# Side-chain swaps in a minibinder for a cobalamin-binding protein

The target was a cobalamin-binding protein from Eubacteriaceae.

Target sequence: MKQSIVRSIEGLYEDRTLELVRIAIRKGFKPIEIFKWLQIGMERVGKLYETSDYFIADLIFAGIIFQEVMELDELEAITKVTPKNKIGKLLLFSVFGDCHDIGKNIFGSFARTAGFEIIDLGTNVSLNEVMNALERIKPDIIGLSGMQQETVYEMRAIVCEMISRGIRDDYRIIIGGAVINDKTEQIVGADYATKDVTKGVEKCKTWMQEKTSQKNNSK

Starting binder sequence: NEEEIELEVIIIFLQYRLIILQILLHYLNQELEEDPDDEEAKEIKKEIEEQYDKVDKQVDEAQEKLN

All structures and binding effects here were computed rather than measured, and may be mistaken.

## 1. Q22S, I23A, Q51K and N67Q

The first mutant combined four swaps. On the binder's first helix, Gln22 lay against target Phe110, and Ile23 touched target Phe35 and Phe110. Gln51, on the second helix, hydrogen-bonded to target Gln39, while the binder's terminal Asn67 had no lasting contact.

This mutant came out ahead in the prediction and became the best design so far, with all four swaps carried forward. Ser22 stayed against target Phe110, Ala23 met target Phe35 and Thr113, and Lys51 formed a salt bridge with target Glu43; the last residue remained unengaged. Binder Gln15 also gained a contact with target Ile106, and binder Tyr16 a hydrogen bond to target Gln67. Smaller side chains may have let the helix settle closer, and the charge pair may have helped, but no single swap could be credited.

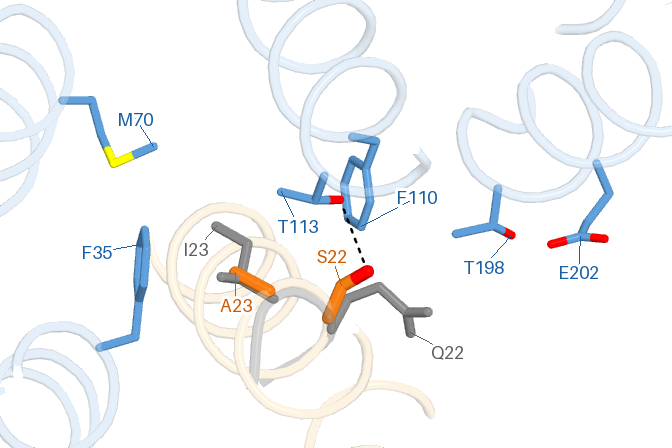
Q22S and I23A, with old side chains in gray, new ones in orange, and target residues including Phe35, Phe110 and Thr113 in blue. Throughout, dashed lines are the polar contacts of just the one model drawn; the text follows the consensus of the predictions, so the two can differ.

## 2. H26E

Binder His26, on the first helix, hydrogen-bonded to the backbone of target Thr113. With glutamate there, the prediction was about level, so histidine stayed. Glu26 only grazed the threonine, which suggested that the hydrogen bond had contributed little.

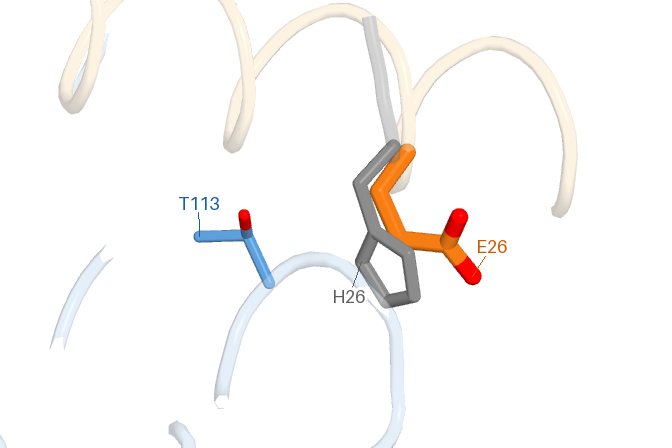
H26E beside target Thr113.

## 3. F13R

Arginine replaced Phe13, a first-helix residue whose ring sat among target Met42, Val45, Gly46, Leu59 and Ala62. The prediction put this mutant far behind the best design so far. The binder could no longer be placed reliably, probably because a nonpolar pocket offered nothing to offset the cost of burying a charge.

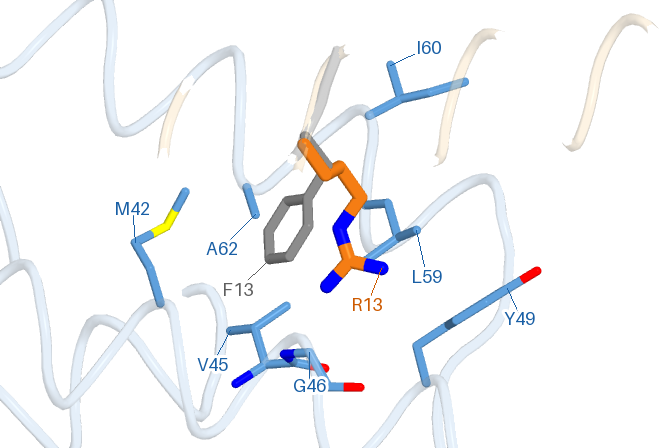
F13R laid onto the earlier design's pose, among target residues including Met42, Val45, Gly46, Leu59 and Ala62.

## 4. Q15S, L18W, I19V and L24F

Four first-helix residues changed together. Gln15 had touched target Ile106, Leu18 target Phe110, and Ile19 target Phe66, Ile106, Ser109 and Phe110. Leu24 had rested on target Ile32, Phe35, Lys36 and Gln39.

The combination came out far behind in the prediction. The binder shifted, bringing Ser15 to target Met147, Trp18 to target Lys195, and Val19 to target Gly103 and Ile106. Phe24 kept only target Ile32 and Lys36, and binder Ile20 lost target Phe35. The two new aromatic side chains may have levered the helix out of place, though the smaller replacements could also have mattered. Contacts gained elsewhere evidently did not compensate.

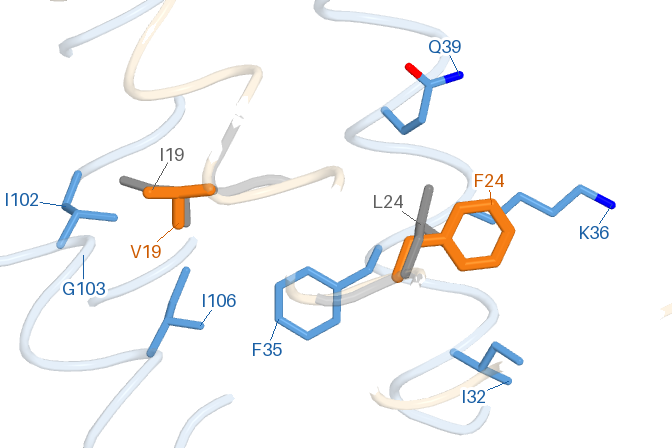
I19V and L24F, with the old binder laid onto the new pose, near target residues including Ile32, Lys36, Gly103 and Ile106.

## 5. L24M

Binder Leu24, lying against target Ile32, Phe35, Lys36 and Gln39, was next swapped alone for methionine. The mutant finished roughly even in the prediction and was not kept. Met24 reached the same four residues, so a flexible nonpolar chain of similar size seemed to serve equally well.

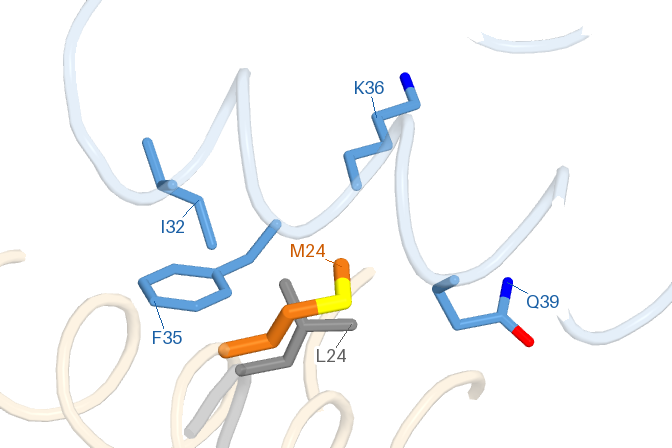
L24M with target Ile32, Phe35, Lys36 and Gln39.

## 6. V9I

Early in the first helix, Val9 touched target Ile56 and Ile60. Isoleucine came out neither ahead nor behind in the prediction, and valine remained. Ile9 had the same partners; apparently the extra carbon fitted but found little more to cover.

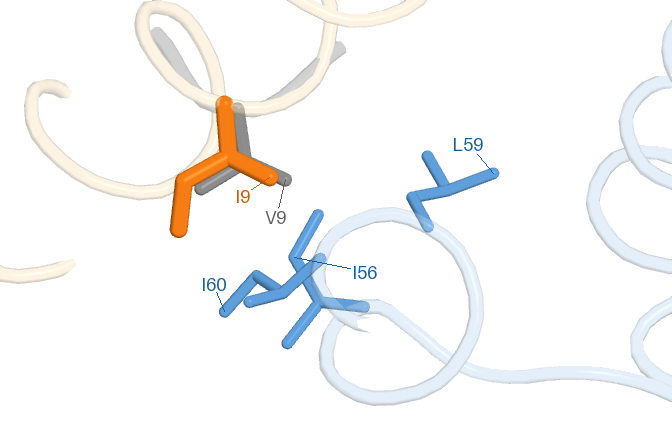
V9I near target Ile56, Leu59 and Ile60.

## 7. E6Y

One turn earlier, binder Glu6 hydrogen-bonded to target Tyr49 and leaned on target Ile56. Swapping it for tyrosine left the prediction essentially unchanged, so the swap was not adopted. Tyr6 kept the isoleucine contact but lost the hydrogen bond. Either that bond was worth little or the ring made up for it.

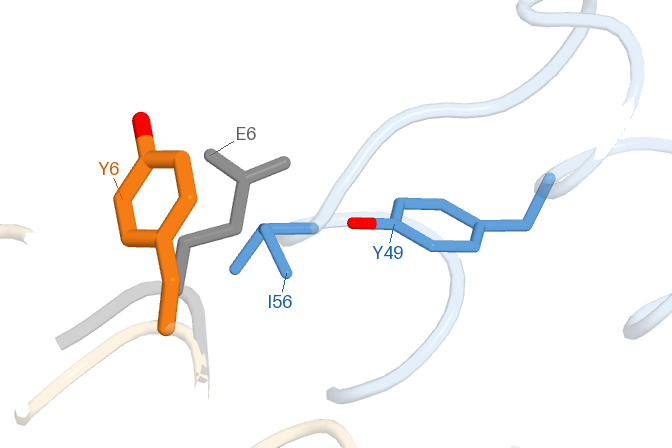
E6Y beside target Tyr49 and Ile56.

## 8. L28W

Tryptophan replaced Leu28, which touched target Ile32 from late in the first helix. In the prediction, this mutant fell behind the best design so far. Trp28 found no stable partner, and the binder moved. Its Gln15, Ile19 and Ser22 picked up target Ala178, Gly103 and Val197, respectively, while its Gln15, Leu18 and Ile19 lost target Ile106, Phe110 and Phe66. The large ring probably could not fit as leucine had, with consequences several turns away.

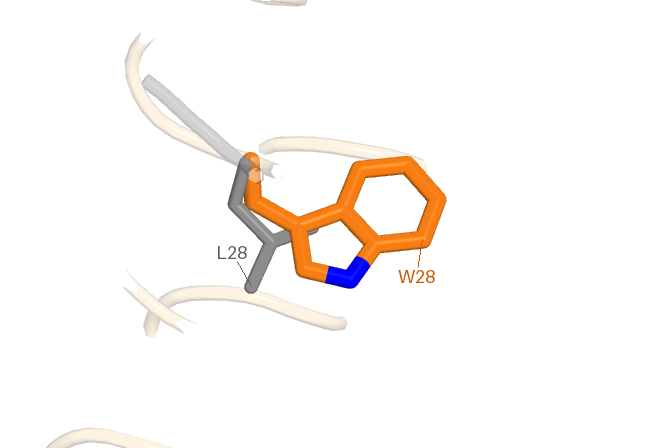
L28W, with the old binder laid onto the new pose and no target residue near enough to draw.

## 9. I12L, A23S, L24E and Y27M

Before these first-helix swaps, Ile12 touched target Ile102, and Ala23 target Phe35 and Thr113. Leu24 met target Ile32, Phe35, Lys36 and Gln39, while Tyr27 covered target Pro31, Ile32 and Phe35.

Together, the swaps came out behind in the prediction. Leu12 merely brushed target Met147, Ser23 and Glu24 each kept only target Phe35, and Met27 retained the tyrosine's partners. Placing polar groups, especially a charge, against a hydrophobic patch was a plausible cause, although none of these swaps was tested alone.

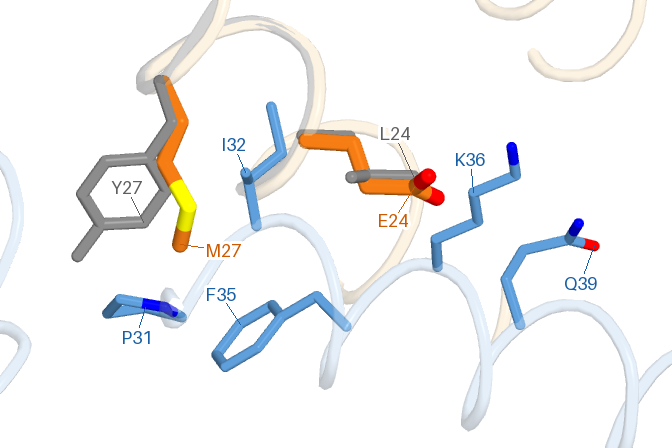
Y27M and L24E, with the old binder laid onto the new pose, beside target Pro31, Ile32, Phe35, Lys36 and Gln39.

## 10. I12V, F13M, L18F and A23E

On the binder, Ile12 contacted target Ile102, and Phe13 filled the pocket around target Met42 and Leu59. Leu18 touched target Phe110, and Ala23 faced target Phe35 and Thr113.

With all four replaced, the mutant landed far behind in the prediction. No dependable pose emerged, so contacts could not explain the result. Losing the ring at position 13 and crowding a charge against target Phe35 were both possible causes.

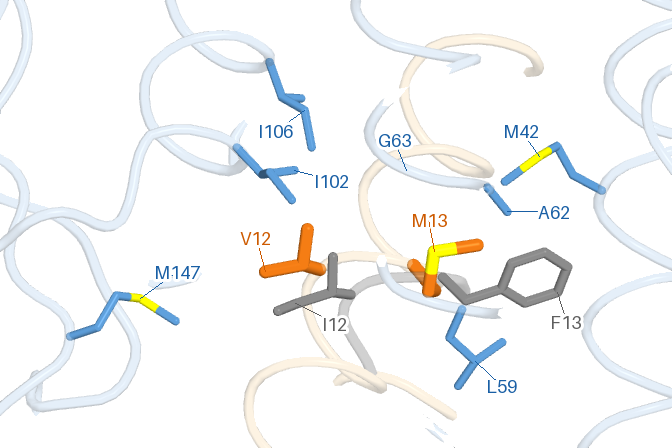
F13M and I12V with target residues including Met42, Leu59, Ala62 and Ile102.

## 11. L28F

Binder Leu28, which rested on target Ile32, was now swapped for phenylalanine. The prediction placed the mutant behind the best design so far. Phe28 touched target Lys36 in place of Ile32. Both aromatic replacements had thus lost the isoleucine contact, suggesting that leucine's smaller, branched shape suited this spot better.

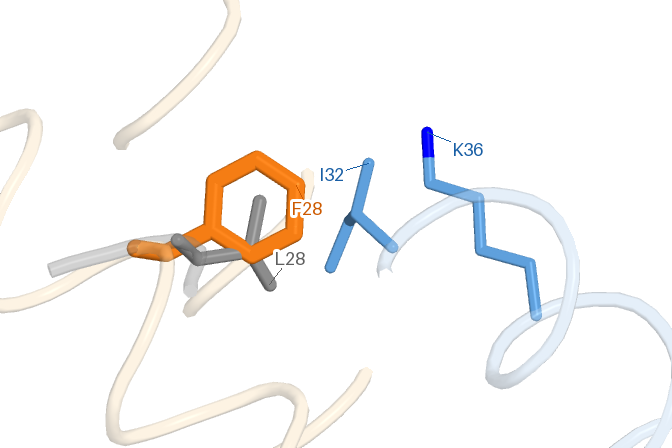
L28F near target Ile32 and Lys36.

## 12. Y27L

Leucine took the place of binder Tyr27, which lay across target Pro31, Ile32 and Phe35. The prediction was close to a tie, and tyrosine stayed. Leu27 covered the same residues, implying that nonpolar contact mattered more here than the ring or its hydroxyl.

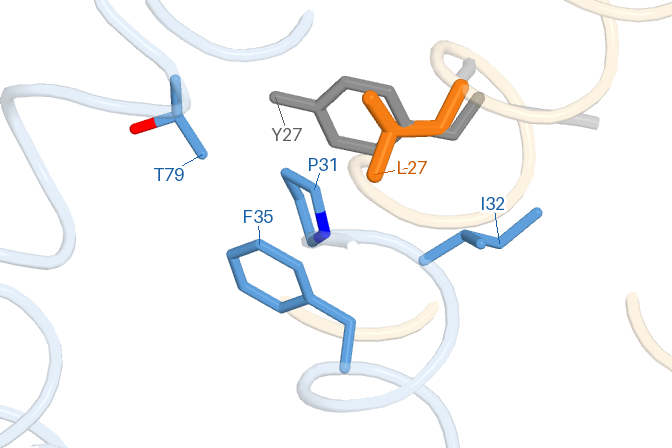
Y27L with target Pro31, Ile32, Phe35 and Thr79.

## 13. H26F

Binder His26, with its hydrogen bond to the backbone of target Thr113, was swapped for phenylalanine. Coming out ahead in the prediction, this mutant became the best design so far. Phe26 lay against that threonine, and binder Ser22 now touched it too. Since glutamate had given up the hydrogen bond at no apparent cost, the gain probably came from better packing by the nonpolar ring.

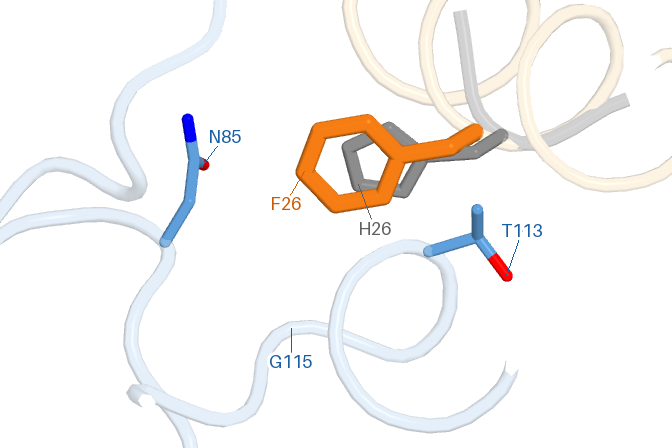
H26F beside target Asn85, Thr113 and Gly115.

## 14. F13W, Y16S, L24W and F26G

In the updated binder, Phe13 occupied the pocket around target Met42. Tyr16 touched target Gly63, Phe66 and Ile106 and hydrogen-bonded to target Gln67. Leu24 sat on the patch around target Phe35, and Phe26 on target Thr113.

Swapping all four left the mutant far behind in the prediction, without a trustworthy pose from which to read contacts. The tryptophans may have been too bulky, serine removed a well-connected ring, and glycine tends to destabilize helices. Their effects could not be separated.

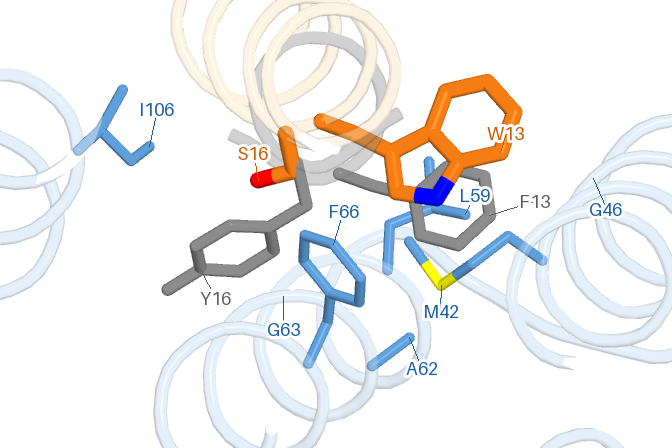
F13W and Y16S among target residues including Met42, Leu59, Gly63, Phe66 and Ile106.

## 15. L24I

Isoleucine replaced binder Leu24 against target Ile32, Phe35, Lys36 and Gln39. The mutant drew about level with the best design so far in the prediction, and leucine was retained. Ile24 preserved these contacts, as methionine had, so the site seemed tolerant of medium-sized nonpolar chains.

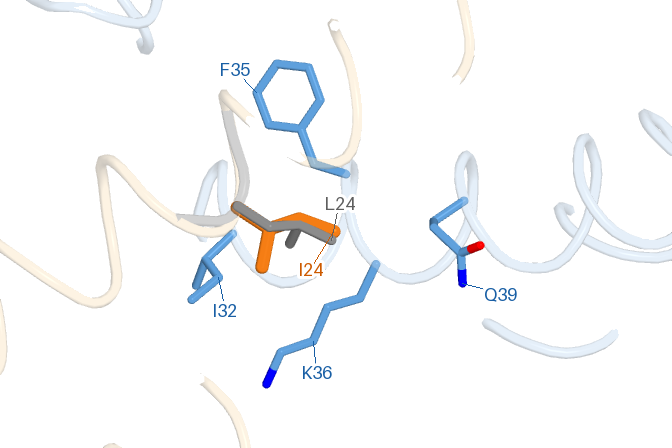
L24I with target Ile32, Phe35, Lys36 and Gln39.

## The final design and what the target favored

The overall best was mutant 13, carrying Q22S, I23A, H26F, Q51K and N67Q. It came out far ahead of the starting binder in the prediction, with a confidently modelled interface.

Final binder sequence: NEEEIELEVIIIFLQYRLIILSALLFYLNQELEEDPDDEEAKEIKKEIEEKYDKVDKQVDEAQEKLQ

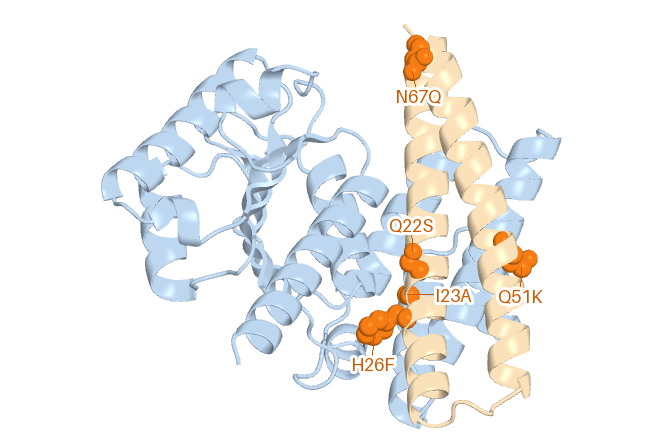
The whole final complex, with the target in pale blue, the binder in pale orange, and side chains that differ from the start as orange spheres.

The predictions favored a largely nonpolar face on the binder's first helix. Its core comprised Phe13 in the pocket around target Met42, Tyr16 against target Phe66 and Gln67, and Ile19 and Ile20 spanning target Phe35, Phe66 and Phe110. Further along, the binder did well with leucine, methionine or isoleucine at 24, phenylalanine at 26, tyrosine or leucine at 27, and leucine at 28. Small residues at 22 and 23 and lysine at 51 were favored as a group, with binder Lys51 and Arg17 both pairing with target Glu43. Binder positions 6 and 9 tolerated the swaps tried.

The clearest things to avoid, according to the predictions, were arginine at binder position 13 and aromatic rings at 28. Mutants with glutamate at 23 or 24, or an aromatic ring at 18 or 24, also fell behind, although those swaps were only tried alongside others.